Designing an antibody Fv against a response regulator transcription factor

The site on this target, a response regulator transcription factor from the Terrabacteria group, posed a mixed chemical problem. Loops of small, often polar residues offered exposed backbone, while hydrophobic side chains lay among both positive and negative charges. An antibody Fv had to meet all of these with one binding surface. Every structure and binding effect described here was predicted by computation, and none was measured.

Target sequence, possibly a single domain of the protein: MKLAAVVADLMMYSRIEAVASAAGAGLVRVDTPAELPPPGELDLVLIDWSARHPDWAKAIRGWLGSNTSARVIMFGQHTDLVAHREARAAGLGPMVARSKLISDLARLID

Starting design: VH: EVQLVESGGGLVQPGKSLKLSCEASGFDFSRNEMHWVRQAPGRGLESVAYIRPRGRKAKYADAVKGRFTVSRDNAKNLLFLQMNILKSEDTAMYYCARADGIRFYWGQGTMVTVSS VL: DIQMTQSPSSLPASLGDRVTINCQASQDISGMLNWYQQKPGKAPKLLIYYADNLEDGVPSRFSGSGSGRDSSFTISSLESEDIGSYYCQQLFIPFITFGPGTKLEIK

A model of the two together, with the target as the first chain:
């Protein structure tokens, strides 16, 4: 299992890294979707949607258009209704609450 | 155009073995997680097994663990399901499915009937 | 595993009716849910992905919504070609699971 995390928050990254390490999964951290490795090299991408920039939706869609089964899961604050609506309107799927992502991450990696 | 064509179904007696095949085209098979899903006559859809693109890691439904083995040949774009110690409960249409991270693409299915 | 339920299991309806089918997961799946239509003897056909996104080529009378554990699927005005079985599918947690299905029939 090879993961990438688009995350700047050090606390959130540390929690992701701990779960990935315990599962024996590879993990690469990048600051923006434009820095993601090719889709064929990854199984799962975790995106801190709360840190989104206006060009992220286009960059993520472009990255996904590479005919791969890599999953993209966006996460953020569950109370941020604007973030939820923007993720869905961009065709990127639903945003997962941060606590939910962490609680389920080991099962997503396994 | 994604195409998935299952074969190898048929009538078998309980306790016997059968191997299903799925030939894939129209996408990069080696980069896609592949699934087997079955449907007993008049019943709902049940996930049976899946296999990761390049890792050899596979997952199975509890009902088939230890009896079924999923495998793939990425050079030939083939997915396989080896079914051992077949039971009447295994009677179903078996579908090959491609997962692209969002949705399943389905084959036409191949029928397996386990009956004495 | 995430267990999925659907209601109703059988739904008789008249042409032109608004039809609603509900799906519930055993835990929060964050809208990672698809809807499929299945005709007798055919493979399932994707209608809705990620709870509310219409698949290309699917008529606009089909729609979906959902968040948390709960999702719904709606046909705004039933047509004869809509007869078949409908399944929800959760895609959040491996191992992928399906609802038990809803059989839609013309009464």
């Amino acid at each position: 299992m090879k993961l990438a995390a688009v995350v700047a928050d050090l606390m959130m990254y540390s929690r992701i890294e701990a779960v990935a390490s315990a599962a024996g999964a590879g993990l690469v951290r990048v600051d923006t979707p434009a820095e993601l490795p090719p889709p064929g090299e990854l199984d799962l991408v975790l995106i801190d949607w709360s840190a989104r920039h206006p060009d992220w939706a286009k960059a993520i869609r472009g990255w996904l258009g590479s005919n791969t089964s890599a999953r993209v899961i966006m996460f953020g604050q569950h109370t941020d209704l604007v973030a939820h609506r923007e993720a869905r309107a961009a065709g990127l799927g639903p945003m997962v609450a941060r606590s939910k992502l962490i609680s389920d991450l080991a099962r997503l990696i396994d | 155009e994604v195409q998935l064509v299952e074969s190898g179904g048929g009538l078998v007696q309980p306790g016997k073995s059968l191997k299903l095949s799925c030939e894939a085209s129209g996408f990069d098979f080696s980069r896609n997680e592949m699934h087997w899903v079955r449907q007993a006559p008049g019943r709902g859809l049940e996930s049976v097994a899946y296999i990761r693109p390049r890792g050899r890691k596979a997952k199975y439904a509890d009902a088939v663990k230890g009896r079924f083995t999923v495998s793939r040949d990425n050079a030939k774009n083939l997915l396989f399901l080896q079914m051992n110690i077949l039971k009447s409960e295994d009677t179903a249409m078996y579908y090959c499915a491609r997962a692209d991270g969002i949705r399943f693409y389905w084959g036409q299915g191949t029928m397996v009937t386990v009956s004495s | 595993d995430i267990q999925m339920t659907q209601s109703p299991s059988s739904l008789p309806a008249s042409l032109g009716d608004r039809v609603t089918i509900n799906c519930q997961a055993s835990q929060d799946i964050s809208g990672m849910l698809n809807w499929y239509q299945q005709k007798p003897g055919k493979a399932p056909k994707l209608l809705i992905y990620y709870a509310d996104n219409l698949e290309d080529g699917v008529p606009s009378r089909f729609s979906g919504s959902g968040s948390g554990r709960d999702s719904s699927f709606t046909i705004s005005s039933l047509e004869s070609e809509d007869i078949g079985s409908y399944y929800c599918q959760q895609l959040f947690i491996p191992f992928i699971t399906f609802g038990p299905g809803t059989k839609l029939e013309i009464k």

Binder residues carry HC for the heavy chain or LC for the light chain, and residues without a prefix belong to the target. Numbering is sequential along each chain and follows no antibody scheme. Each step was made on the best design so far and compared with it.

Step 1 combined HC N32F, HC D100E and LC Y50S. HC N32 in CDR-H1 had rested on S69, and HC D100 in CDR-H3 had grazed T68 and S69. LC Y50 in CDR-L2 had covered target G93 and P94, with a backbone hydrogen bond to R88. The variant came out far behind in the prediction and was dropped. The phenylalanine spread over N67, T68 and S69, but the glutamate stayed peripheral, the serine only brushed target P94, and HC R31 lost its contact with G40. Removing the tyrosine was a likely cost, since glycine and proline offer a shallow surface that suits a ring.

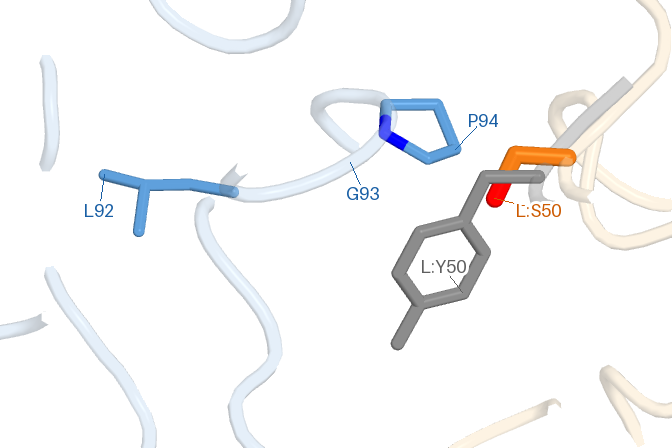
LC Y50S is shown near target L92, G93 and P94, with the old side chain in gray, the new one in orange and target residues in blue. Only one of the repeated predictions is pictured each time, with dashes for its possible hydrogen bonds; the description keeps to bonds found in a majority of the models.

Step 2 paired HC R98K with LC F92L. HC R98 in CDR-H3 had just reached N67, while LC F92 in CDR-L3 had lain against target V96, K100, D104 and L108 and made a backbone hydrogen bond to R71. The predicted effect was strongly negative. No reliable bound arrangement emerged, so there were no new contacts to read. Leucine may have been too small for that patch, though the lysine could also have contributed.

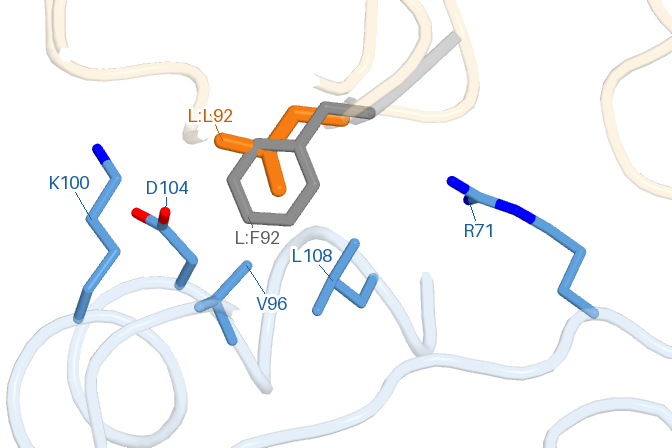
LC F92L is shown with target R71, V96, K100, D104 and L108.

Step 3 made the replacements HC G101D and LC D52S. The CDR-H3 glycine had lightly touched S69 and R71, and the CDR-L2 aspartate had formed a salt bridge with R88. This pair came out behind in the prediction. HC D101 lay against L64, and LC S52 kept a hydrogen bond to R88. Giving up a flexible glycine may have strained the loop, but the two replacements were not separated.

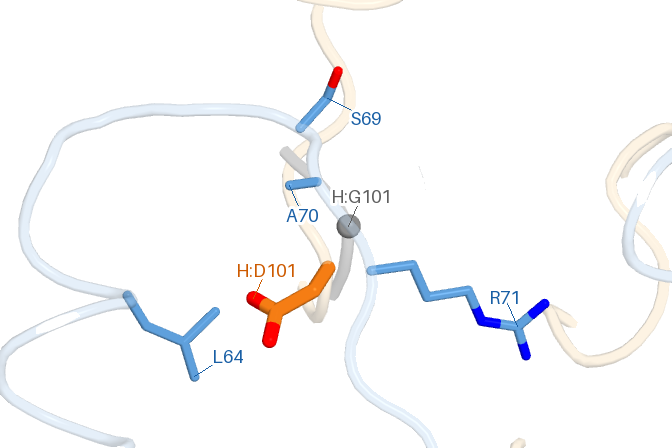
HC G101D is shown beside target L64, S69, A70 and R71.

Step 4 introduced HC K57P in CDR-H2 and LC G31D in CDR-L1. The lysine had made a salt bridge with D110, and the glycine had skimmed target R88 and P94. The prediction put the variant far behind, leaving the starting design in place. The complex could not be modelled with confidence. Proline removed a charge, and both replacements restricted the backbone, so either could have disturbed its loop.

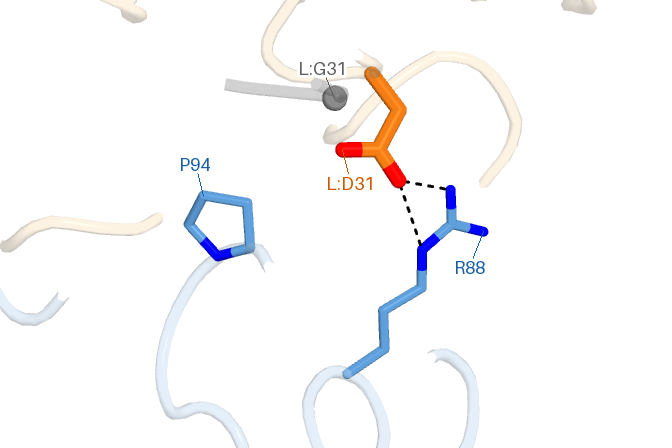
LC G31D is shown near target R88 and P94.

Step 5 changed neighbors in CDR-H1, with HC R31N and HC N32F. The arginine had touched G40 and made backbone hydrogen bonds with S69, on which HC N32 also rested. The predicted effect was positive, and this became the best design so far. HC N31 made only faint contact, while HC F32 lay on N67 and T68. Elsewhere, HC R54 gained a hydrogen bond to the G40 backbone, and the HC A99 backbone gained one to S69. The ring probably covered this loop better, although the same replacement had not been enough in step 1 and could not take sole credit.

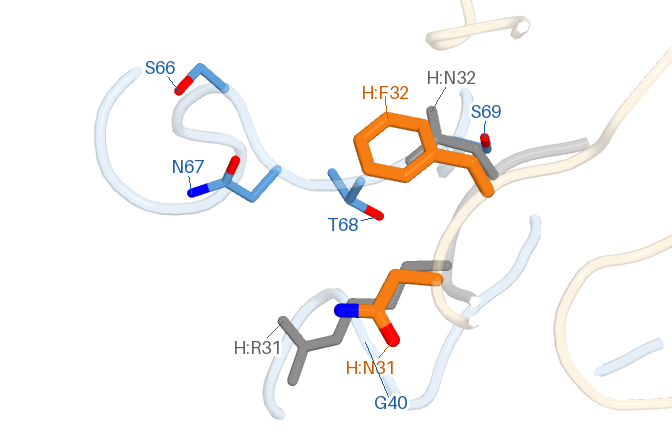
HC R31N and HC N32F are shown with target G40 and the loop from S66 to S69.

Step 6 brought together HC D100K, HC I102F and LC M32Y. In CDR-H3, the aspartate had grazed T68, S69 and A70, and the isoleucine had lacked any consistent contact. The CDR-L1 methionine had rested on target I73 and P94. The variant came out ahead in the prediction, and all three replacements were carried forward. HC K100 met S66, and HC F102 reached R71 and I73. LC Y32 covered target G93, P94 and V96 and hydrogen-bonded to that proline's backbone. The rings plausibly filled unused space, though each replacement's share remained unknown.

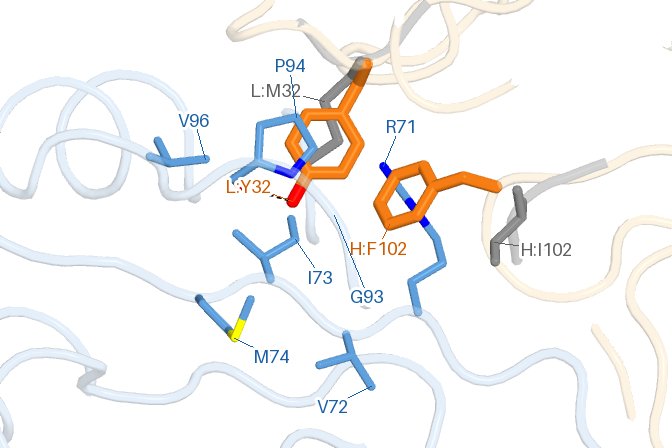
LC M32Y and HC I102F are shown with target residues including R71, I73, G93, P94 and V96.

Step 7 tried HC F32N, HC A99T and LC Y50V. HC F32 had spanned N67 to S69, and the backbone of HC A99 in CDR-H3 had bonded to S69. LC Y50 had covered target L92 to P94 alongside its backbone bond to R88. The predicted effect was negative, so none was kept. The asparagine hydrogen-bonded to S69 and the N67 backbone, and the threonine added a bond to S69, but the valine lost target R88 and L92. The new hydrogen bonds, which must compete with water, apparently did not repay the loss of the rings.

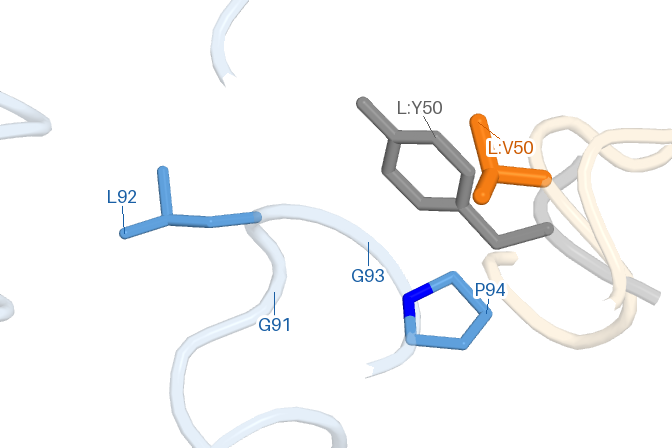
LC Y50V is shown against target G91, L92, G93 and P94.

Step 8 combined HC R52T and HC K100Q. HC R52 in CDR-H2 had touched M1 and hydrogen-bonded to the backbone of I109 and D110, while HC K100 had leaned on S66. The design fell far behind in the prediction, with no dependable placement on the target. Threonine probably lacked the reach and charge to hold the end of the target chain, although the glutamine may have added to the loss.

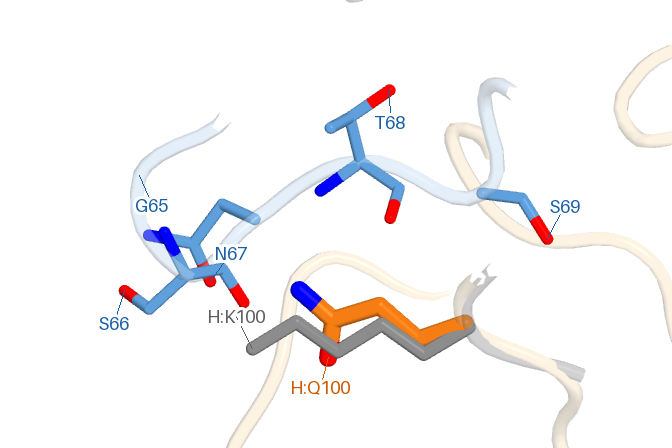
HC K100Q is shown near target G65 to S69, with the variant laid onto the earlier design's pose.

Step 9 made HC P53T and LC Y50W. The CDR-H2 proline had brushed D43 and S69, and the tyrosine had engaged target R88 and L92 to P94. The predicted effect was about neutral, and the best design so far was unchanged. The threonine remained marginal. The tryptophan preserved the tyrosine's contacts and added G91, while HC K57 gained a salt bridge with D110 and LC Y32 lost G93. This suggested that another large ring could serve here, without an evident advantage.

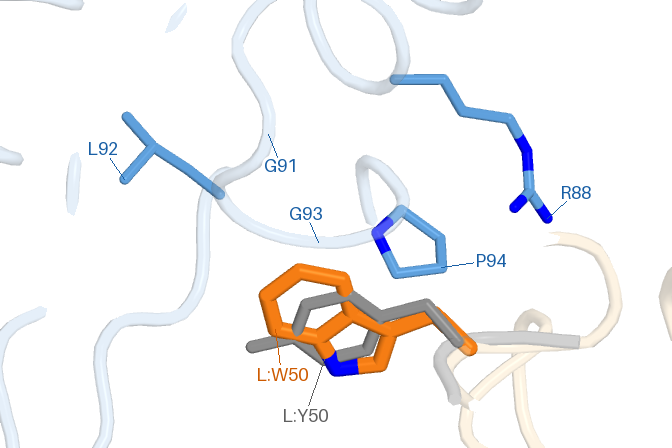
LC Y50W is shown with target R88 and G91 to P94.

Step 10 replaced two prolines, through HC P53A and LC P94I. The first had grazed D43 and S69, and the second, in CDR-L3, had grazed R71, R107 and L108. A large negative effect was predicted, and the pair was discarded. The alanine made no lasting contact, the isoleucine settled against R71 and L108, and HC K57 gained a salt bridge with D110. These contacts did not explain the loss.

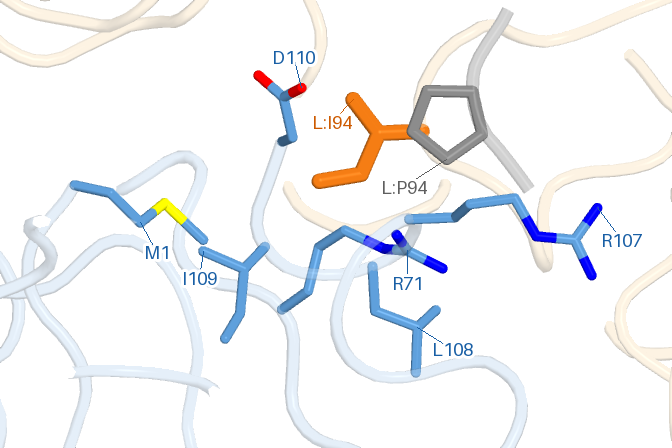
LC P94I is shown among target M1, R71 and R107 to D110.

Step 11 paired HC R52G with LC G31S. The arginine had held M1 and the backbone of I109 and D110, and the glycine had lain at the edge of target R88 and P94. The variant came out far behind in the prediction, and its bound structure was uncertain. As in step 8, losing the arginine's hydrogen bonds was a likely cause, although the other replacement could not be cleared.

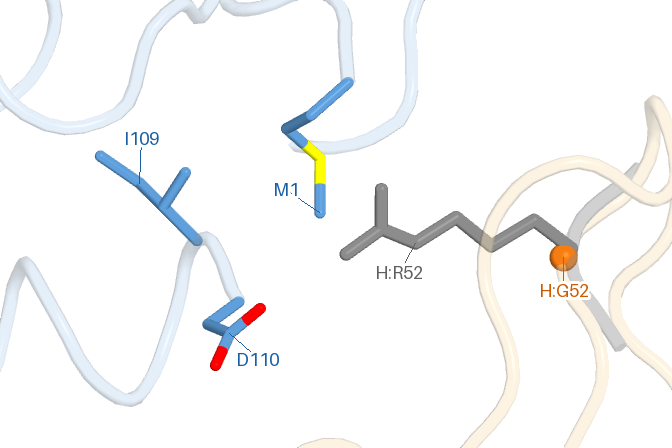
HC R52G is shown near target M1, I109 and D110, with the variant laid onto the earlier design's pose.

Step 12 introduced HC F32S and HC R54L. The phenylalanine had covered N67 to S69, and the CDR-H2 arginine had hydrogen-bonded to the G40 backbone. The predicted effect was strongly negative, and neither was retained. The serine scarcely reached S69, and the leucine found no stable partner. HC R52 traded its bond to I109 for a salt bridge with D43, and HC R56 came near the like charge of K2. Losing ring contact and a hydrogen bond together probably loosened this side of the interface.

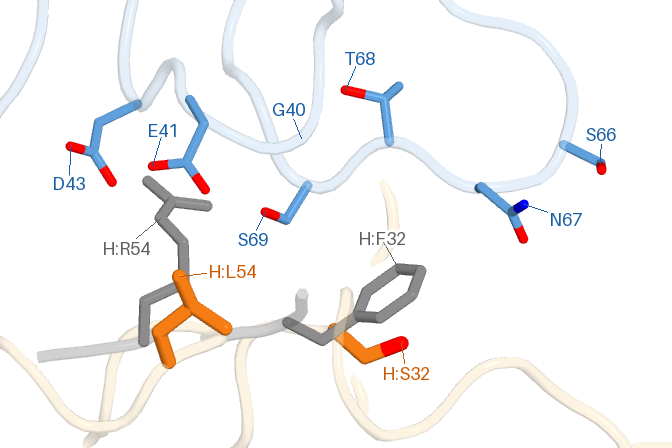
HC F32S and HC R54L are shown with target G40, E41, D43 and S66 to S69.

Step 13 altered CDR-L3 with LC P94R and LC F95L. The proline had made only glancing contact with R71, R107 and L108, and the phenylalanine had no regular partner on the target. This variant came out ahead in the prediction and became the best design so far. LC R94 sat near the like charge of R71, LC L95 made no consistent contact, and HC R52 lost its contact with M1. Nothing in these contacts accounted for the gain, which may have come from a change in loop shape.

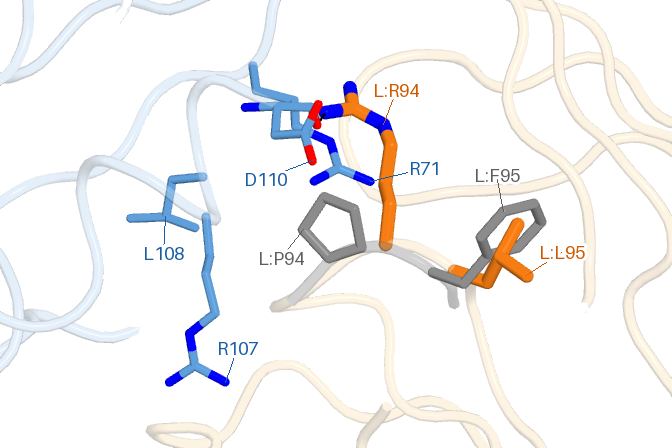
LC P94R and LC F95L are shown with target R71, R107, L108 and D110.

Step 14 combined LC S30R and LC Y50N. The CDR-L1 serine had skimmed target P94, V96 and K100, and the tyrosine had covered target L92 to P94 with a backbone bond to R88. The prediction placed the pair far behind, and it was set aside. The arginine touched V96 and formed a salt bridge with D104, but pressed against the positive target K100, which LC D28 no longer contacted. The asparagine kept the R88 bond but lost target L92, and LC Y32 lost G93. Charge crowding and the missing ring were both plausible costs.

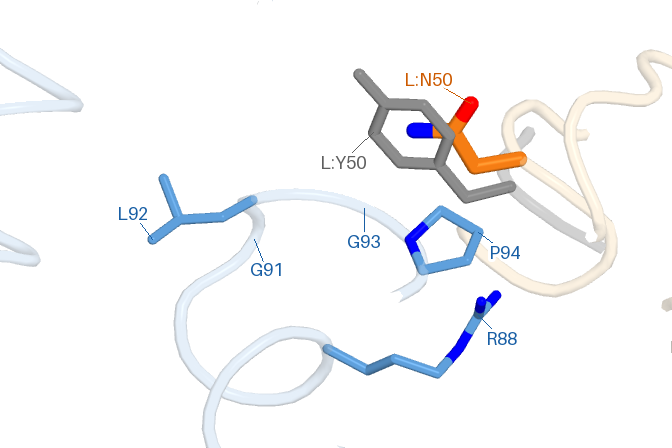
LC Y50N is shown beside target R88 and G91 to P94.

Step 15 made HC P53L and LC D52Q. The proline had just reached D43, and the aspartate had lain against R88 in a salt bridge. The variant came out about level in the prediction and was not adopted. The leucine rested on D43, the glutamine stayed against R88 without the salt bridge, and LC F92 gained a backbone hydrogen bond to R71. The charge pair therefore seemed dispensable, unless the new contacts had offset its loss.

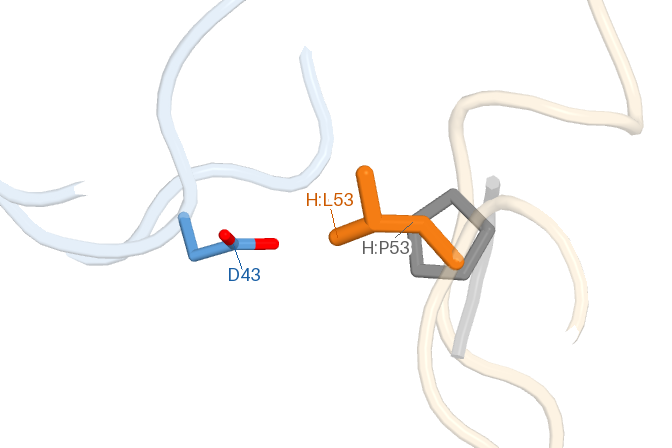
HC P53L is shown next to target D43.

The best design overall came from step 13 and carried HC R31N, HC N32F, HC D100K, HC I102F, LC M32Y, LC P94R and LC F95L. It came out far ahead of the start in the prediction, with a confidently modelled interface.

Final design: VH: EVQLVESGGGLVQPGKSLKLSCEASGFDFSNFEMHWVRQAPGRGLESVAYIRPRGRKAKYADAVKGRFTVSRDNAKNLLFLQMNILKSEDTAMYYCARAKGFRFYWGQGTMVTVSS VL: DIQMTQSPSSLPASLGDRVTINCQASQDISGYLNWYQQKPGKAPKLLIYYADNLEDGVPSRFSGSGSGRDSSFTISSLESEDIGSYYCQQLFIRLITFGPGTKLEIK

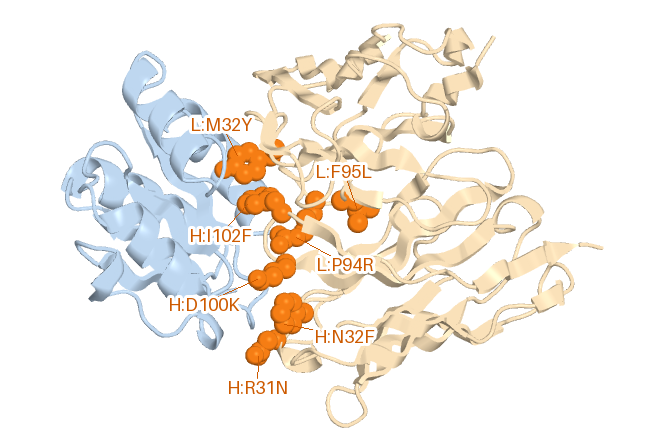
The whole final complex is shown with the target in pale blue, the binder in pale orange and the side chains that differ from the start as orange spheres.

The predictions favored aromatic cover across this site, although no replacement was tested alone. HC F32 lay on N67 to S69, HC F102 on R71 and I73, LC Y32 and LC Y50 on the loop around G93, and LC F92 on target V96, K100, D104 and L108. Tryptophan appeared tolerable in place of LC Y50. Long, basic side chains suited the acidic residues and exposed backbone, with HC R52 and HC K59 at D110 and HC R54 at G40 and D43. LC D28 met target K100, and R88 seemed to accept aspartate or glutamine at LC position 52. LC R94 with LC L95 was favored for reasons the contacts left open. The changes to avoid, as far as the predictions showed, were smaller side chains in place of HC F32, LC Y50 or LC F92, removal of HC R52 or HC R54, and added positive charge beside target K100. Variants that replaced LC G31 or HC G101, or put proline in place of HC K57, also came out behind.